Mutating a nanobody against DNA binding protein VP5

The binder covers a patch of strands rich in aromatic side chains, together with the neighboring loops and one face of a helix. The target is DNA binding protein VP5, from Gokushovirinae environmental samples. All structures and binding effects described here are computed, and none is an experimental measurement.

Target sequence: MAKFVICSVMDNAVAAFMQPFFAKSVGEARRSFRDAVGDPKMEFNKHPEDYHLYQFGTWDDIGRFDLLAEPEKLASATDYSDVT

Starting nanobody: EVQLVESGGGLVQPGGSLRLSCAASGVTGDVIIAGWFRQAPGKGREFVATHRTDGGTSRTNYADSVKGRFTISRDNAGNSVYLQMNSLRAEDTAVYYCLFLIKLPHWRGLFQLYWGQGTQVTVSS

The two are predicted to dock like this:
Amino acid sequence: MAKFVICSVMDNAVAAFMQPFFAKSVGEARRSFRDAVGDPKMEFNKHPEDYHLYQFGTWDDIGRFDLLAEPEKLASATDYSDVT
Amino acid sequence: EVQLVESGGGLVQPGGSLRLSCAASGVTGDVIIAGWFRQAPGKGREFVATHRTDGGTSRTNYADSVKGRFTISRDNAGNSVYLQMNSLRAEDTAVYYCLFLIKLPHWRGLFQLYWGQGTQVTVSS
Repeated sequence: MAKFVICSVMDNAVAAFMQPFFAKSVGEARRSFRDAVGDPKMEFNKHPEDYHLYQFGTWDDIGRFDLLAEPEKLASATDYSDVT
Repeated sequence: EVQLVESGGGLVQPGGSLRLSCAASGVTGDVIIAGWFRQAPGKGREFVATHRTDGGTSRTNYADSVKGRFTISRDNAGNSVYLQMNSLRAEDTAVYYCLFLIKLPHWRGLFQLYWGQGTQVTVSS
């Protein structure tokens, strides 16, 4: 049985979550988000104060959604764009 | 953009058979899970069958209510999924939806879930 985490990125400038995506773990979701923050072509890099990664729950290979009562913040883009 | 199109639904008598097909277009990454869900009138959407490909091996899962009667399969390219439905019963009447979990091409380790628009299956004497 394989479970996937359900994630999205909050864009505070428009007060909305972006299109959801899935990852095999929270760690993979964080890593991919960190990579995106490091990409100068991405809005996450240009305006990191606006973007925050959240988990909504899990989905498994028998199609079962197991949603959190509320989305859980996993990271903010500013966590990875520190200039110190 | 990824689009999923179901076909093969229709009206059939109890004990009959139907074969559903779902074709994906616009796929830009590996399809790692393909499957079927259904929604009967007045009920929530429920799991029917999934086919998972993981590192050259494959695994299928079926709902208990369809085991031994339904068979999921995929074509060699993996962009189409099929559901062979045998020994159909009135309880199988539903709208059947296909789904694909597809690897995103530019994001390591990320996937996106896509659903079809559904095809009606009606089992009635």

Numbering runs sequentially along each chain, without an antibody numbering scheme. At the start, the binder's CDR3 lies across the target's Phe4, Phe22 and Trp59 and reaches the helix at Ser32, while CDR1 and CDR2 meet the target's loop at Asp61. Each trial mutates the binder and is compared with the baseline, the best design so far.

Trial 1 is Leu113Phe, and predicted affinity falls sharply. The CDR3 leucine packs against the target's Phe22 and Trp59, whereas the mutant cannot be placed reliably on the target. A rigid ring may be too bulky beside these two aromatics.

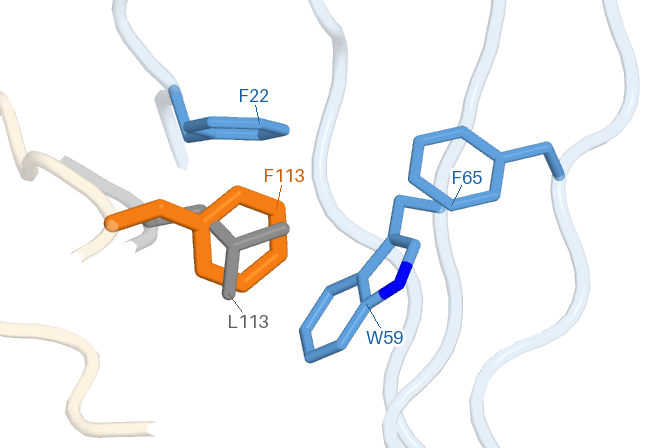
Leu113Phe with the target's Phe22, Trp59 and Phe65; in the close-ups, old side chains are gray, new ones orange and target residues blue. Only one of the repeated predictions is pictured each time, with dashes for its possible hydrogen bonds; the text counts only contacts that most of the models share.

In trial 2, Gly109Leu ranks worse. This CDR3 glycine only grazes the target's Phe22, Ala23, Lys24 and Glu28, and with leucine the binding mode becomes uncertain. The loop may need glycine's small size or backbone freedom.

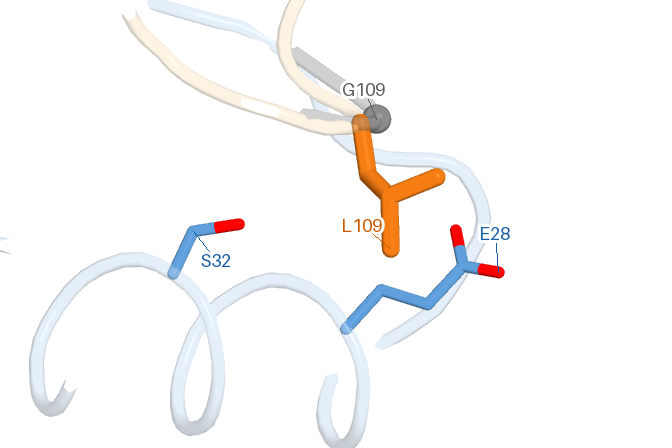
Gly109Leu with the target's Glu28 and Ser32.

Trial 3, Phe111Ser in CDR3, is predicted to be deleterious. Serine keeps the backbone hydrogen bond to the target's Phe22 but gives up the ring's packing on Phe4, Phe22 and Lys24. The binder's Trp107 and Gln112 gain contact with the target's Phe21, and Trp107 also with Phe44, apparently without making up the loss.

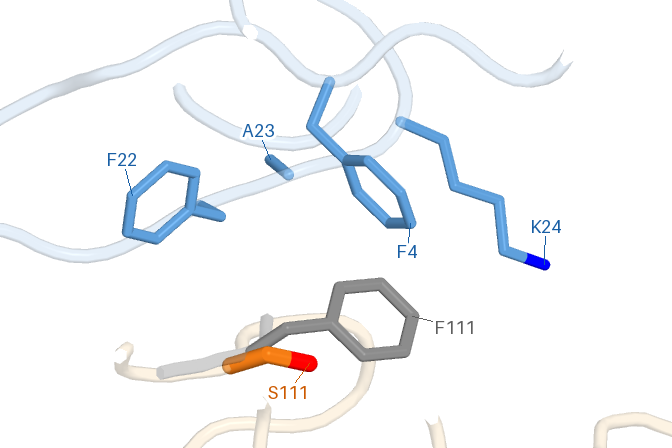
Phe111Ser with the target's Phe4, Phe22, Ala23 and Lys24.

With Leu104Phe in trial 4, predicted affinity decreases. The CDR3 leucine only brushes the target's Phe21, and phenylalanine finds no persistent partner. So small a contact change does not explain the result.

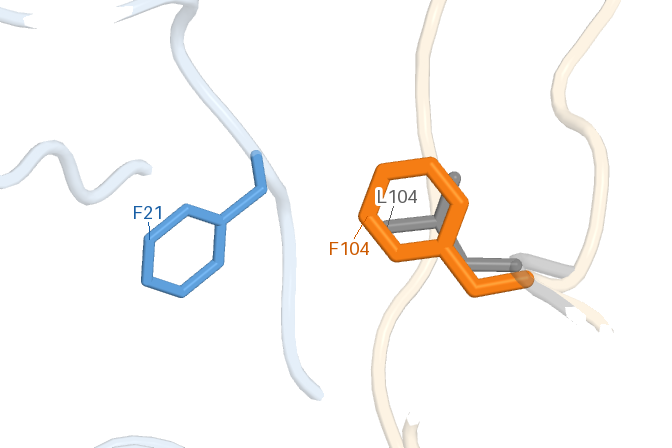
Leu104Phe with the target's Phe21.

Trial 5 pairs Arg52Ser+Asp54Glu in CDR2 and is predicted to be neutral. Position 52 loses its packing on the target's Ala2 and its salt bridge to Asp61. Where Asp54 scarcely reached the target's Lys24, the longer glutamate forms a salt bridge with it and packs on it and Ala2. One ion pair may offset the other. The baseline is unchanged.

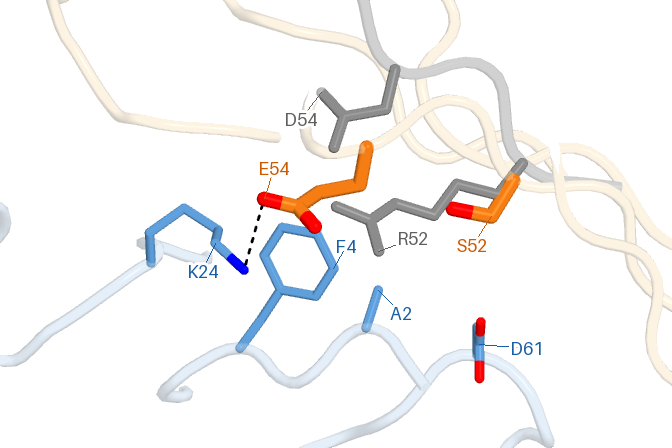
Arg52Ser+Asp54Glu with the target's Ala2, Phe4, Lys24 and Asp61.

In trial 6, Leu99Tyr is computed to be favorable. Tyrosine preserves this CDR3 position's packing on the target's Trp59 and adds a hydrogen bond to the backbone of Asp61, although the binder's Phe37 loses contact with the target's Gly63. A ring with a polar tip seems to suit the place where the aromatic patch meets the loop. The mutation joins the baseline.

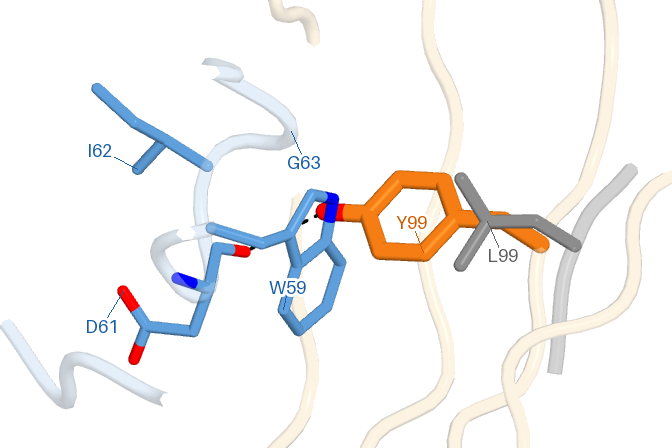
Leu99Tyr with the target's Trp59, Asp61, Ile62 and Gly63.

Trial 7, Arg52Lys+Leu113Tyr, ranks far worse. Neither arginine's salt bridge to the target's Asp61 nor leucine's packing on Phe22 and Trp59 has a clear replacement, because no dependable complex emerges. The ring at 113 is a suspect, given trial 1, but the lysine may also contribute.

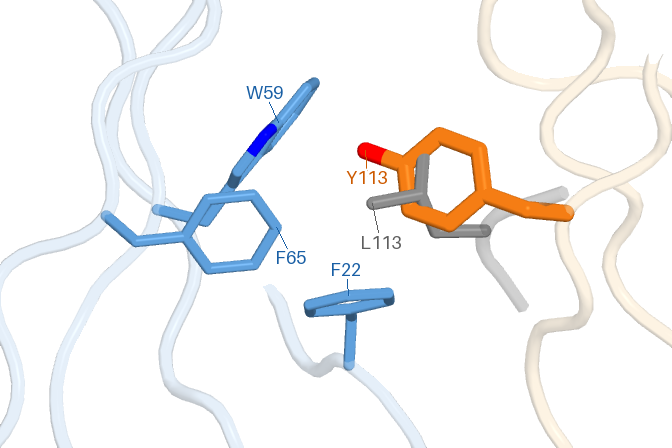
Leu113Tyr with the target's Phe22, Trp59 and Phe65.

Trial 8 introduces Phe111His, and predicted affinity falls. Histidine still packs on the target's Phe4 and Phe22, keeps the backbone pairing with Phe22 and adds a hydrogen bond to that backbone, but it loses Lys24. A smaller, more polar ring probably covers this greasy surface less well.

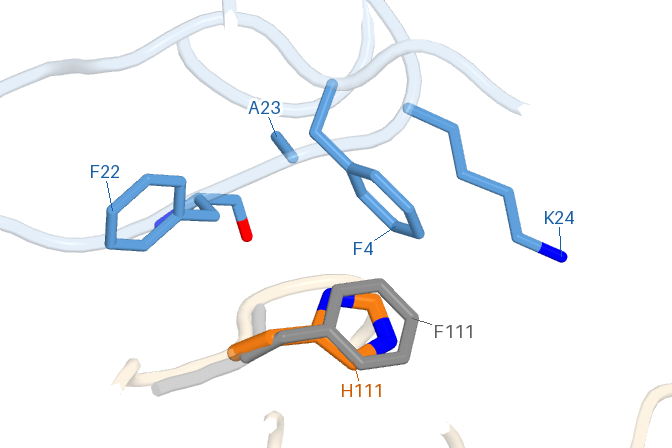
Phe111His with the target's Phe4, Phe22, Ala23 and Lys24.

Leu101Trp+Phe111Ala, in trial 9, is computed to be strongly unfavorable. In the baseline, both CDR3 residues rest on the target's Phe4 and Phe22, with Leu101 also reaching Trp59. The double mutant has no well-defined placement. Crowding at 101, lost packing at 111, or both could be responsible.

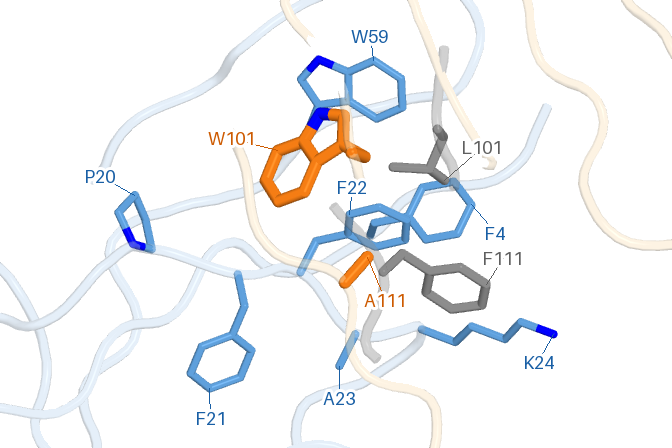
Leu101Trp+Phe111Ala with the target's Phe4, Phe22, Lys24 and Trp59.

For Thr50Asn+Leu101Trp in trial 10, predicted affinity decreases steeply. Thr50 in CDR2 hydrogen-bonds to the backbone of the target's Asp61, and Leu101 sits among the three aromatics; after mutation, the docking is unreliable. Tryptophan at 101 is shared with trial 9, which suggests it is too large, though it is never tested alone.

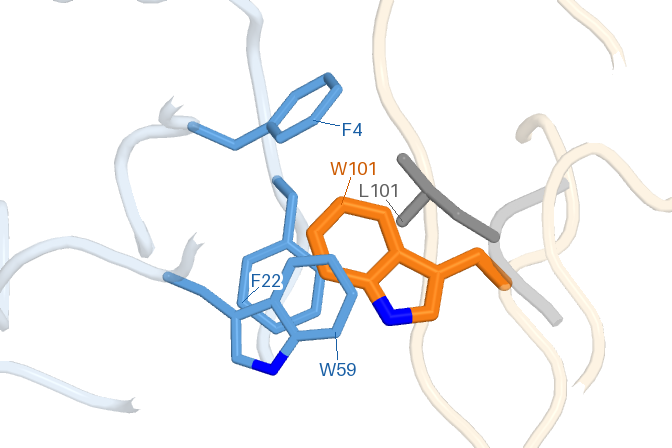
Leu101Trp with the target's Phe4, Phe22 and Trp59.

Trial 11 is Ile33Ser, which ranks much worse. The CDR1 isoleucine packs on the target's Phe4, Trp59 and Asp61, while the serine variant settles into no convincing arrangement. A small polar group likely leaves this largely hydrophobic spot poorly filled.

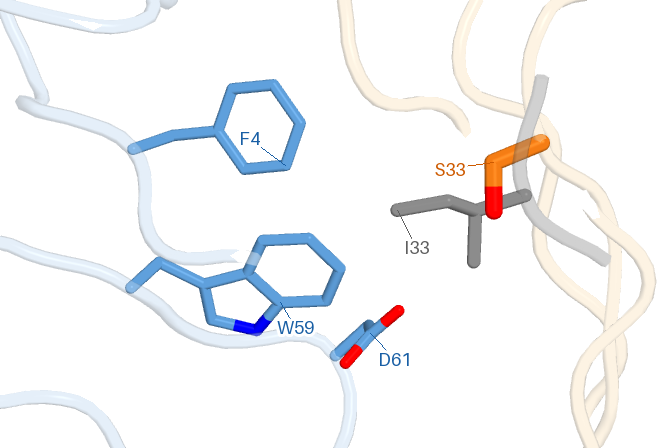
Ile33Ser with the target's Phe4, Trp59 and Asp61.

In trial 12, Ile33Val raises predicted affinity. Valine retains contact with the target's Asp61 but draws back from Phe4 and Trp59, so the contacts alone do not explain the gain. Perhaps it eases a tight fit while remaining branched and hydrophobic, unlike serine. Val33 is carried forward.

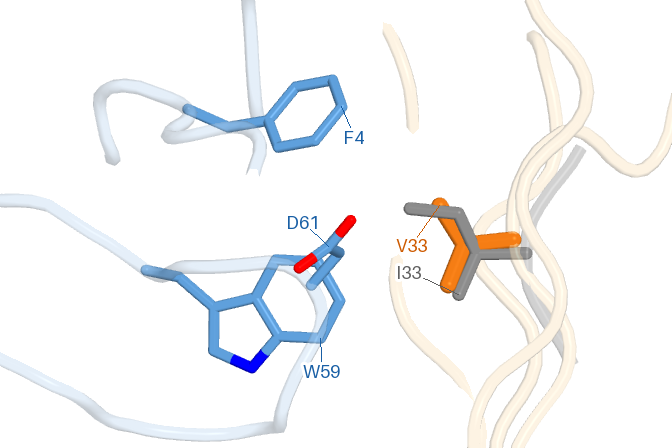
Ile33Val with the target's Phe4, Trp59 and Asp61.

Trial 13, Arg52Thr+Phe111Tyr, is predicted to be beneficial. Arg52 packed on the target's Ala2 and Asp61 and formed a salt bridge with the latter. Threonine hydrogen-bonds to Asp61 instead, and the binder's Arg59 in CDR2 takes over the salt bridge. Tyr111 keeps all of phenylalanine's contacts. The richer polar network around Asp61 is a plausible cause, but neither mutation is isolated. Both enter the baseline.

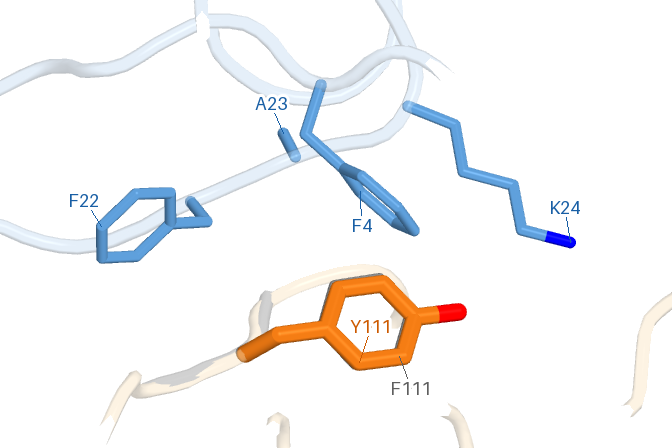
Phe111Tyr with the target's Phe4, Phe22, Ala23 and Lys24.

Trial 14 restores isoleucine with Val33Ile, and predicted affinity falls substantially. In this baseline, valine touches the target's Trp59 and Asp61; isoleucine keeps both and adds Phe4. As in trial 12, the larger residue makes more contact yet ranks lower, consistent with crowding.

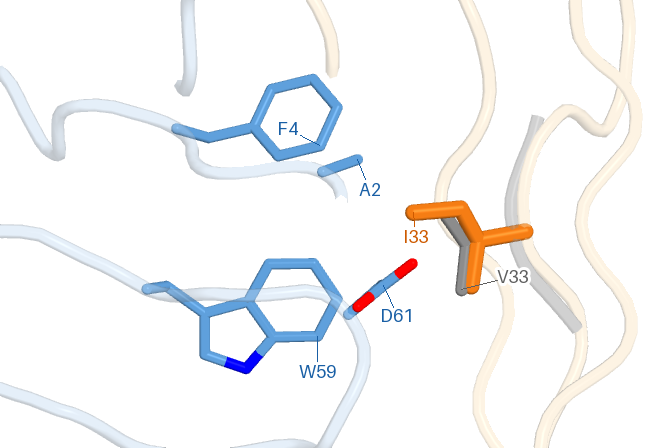
Val33Ile with the target's Ala2, Phe4, Trp59 and Asp61.

In trial 15, Arg59Ile+Leu113Ile ranks far worse. The binder's position 59 loses its salt bridge to the target's Asp61 and most of its contact with Met1, while Ile113 meets Phe22 and Trp59 as leucine did. The missing ion pair is the more visible explanation, although altered branching at 113 could also matter.

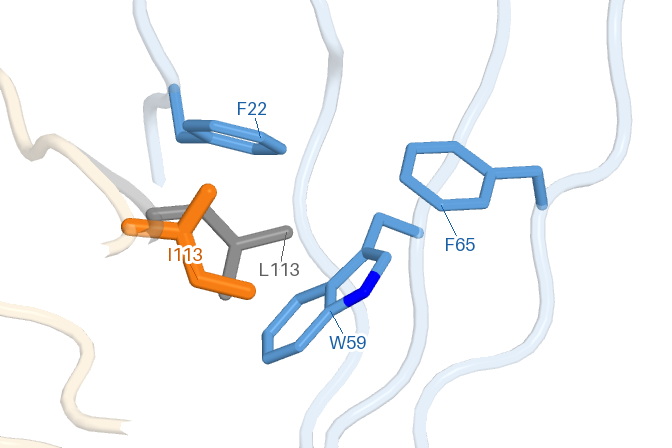
Leu113Ile with the target's Phe22, Trp59 and Phe65.

Trial 16, Tyr111Ile, is predicted to be strongly deleterious. Tyrosine lies against the target's Phe4, Phe22 and Lys24 and pairs with the Phe22 backbone, but with isoleucine the complex is poorly determined. Hydrophobicity alone seems insufficient; together with serine and histidine, this points to a need for a broad aromatic ring.

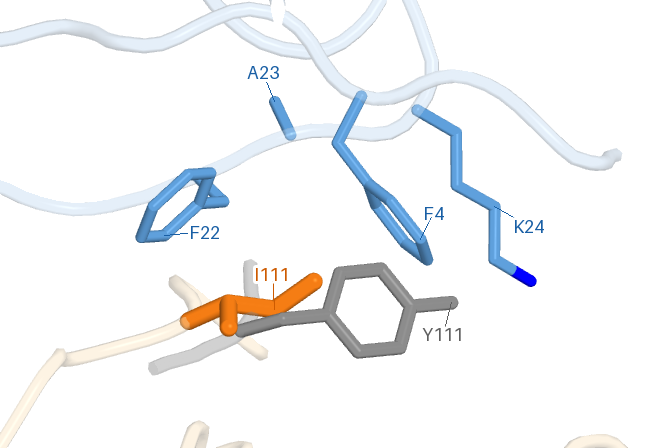
Tyr111Ile with the target's Phe4, Phe22, Ala23 and Lys24.

The best design is the one from trial 13, carrying Ile33Val+Arg52Thr+Leu99Tyr+Phe111Tyr. It ranks far better than the starting nanobody, and its interface is predicted with confidence.

Final nanobody: EVQLVESGGGLVQPGGSLRLSCAASGVTGDVIVAGWFRQAPGKGREFVATHTTDGGTSRTNYADSVKGRFTISRDNAGNSVYLQMNSLRAEDTAVYYCYFLIKLPHWRGLYQLYWGQGTQVTVSS

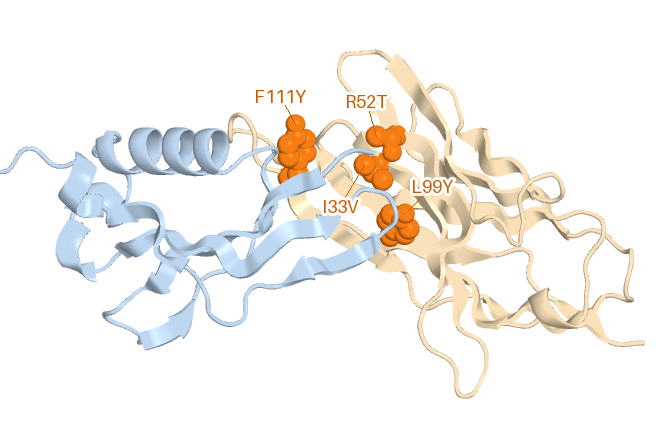
The whole final complex, with the target pale blue, the binder pale orange and side chains that differ from the start as orange spheres.

On the target's Phe4, Phe22 and Trp59, the predictions favor closely fitted hydrophobic side chains: leucine at binder positions 101 and 113, valine at 33, and tyrosine or phenylalanine at 111, whose backbone pairs with Phe22. Around the target's Asp61 they favor polar partners, with the binder's Thr50 and Tyr99 bonding to its backbone, Thr52 adding a hydrogen bond and Arg59 supplying a salt bridge. At the edges of the modelled interface, the binder's Asp54 pairs with the target's Lys24, Phe47 rests on Ile62, and Trp107 and Leu110 reach the helix, though their individual contributions are not established.

The predictions disfavor added bulk at binder positions 104, 109 and 113, either serine or isoleucine at 33, and serine, histidine or isoleucine at 111. Tryptophan at 101 and removal of the binder's Arg59 also look risky, on evidence from paired mutations only.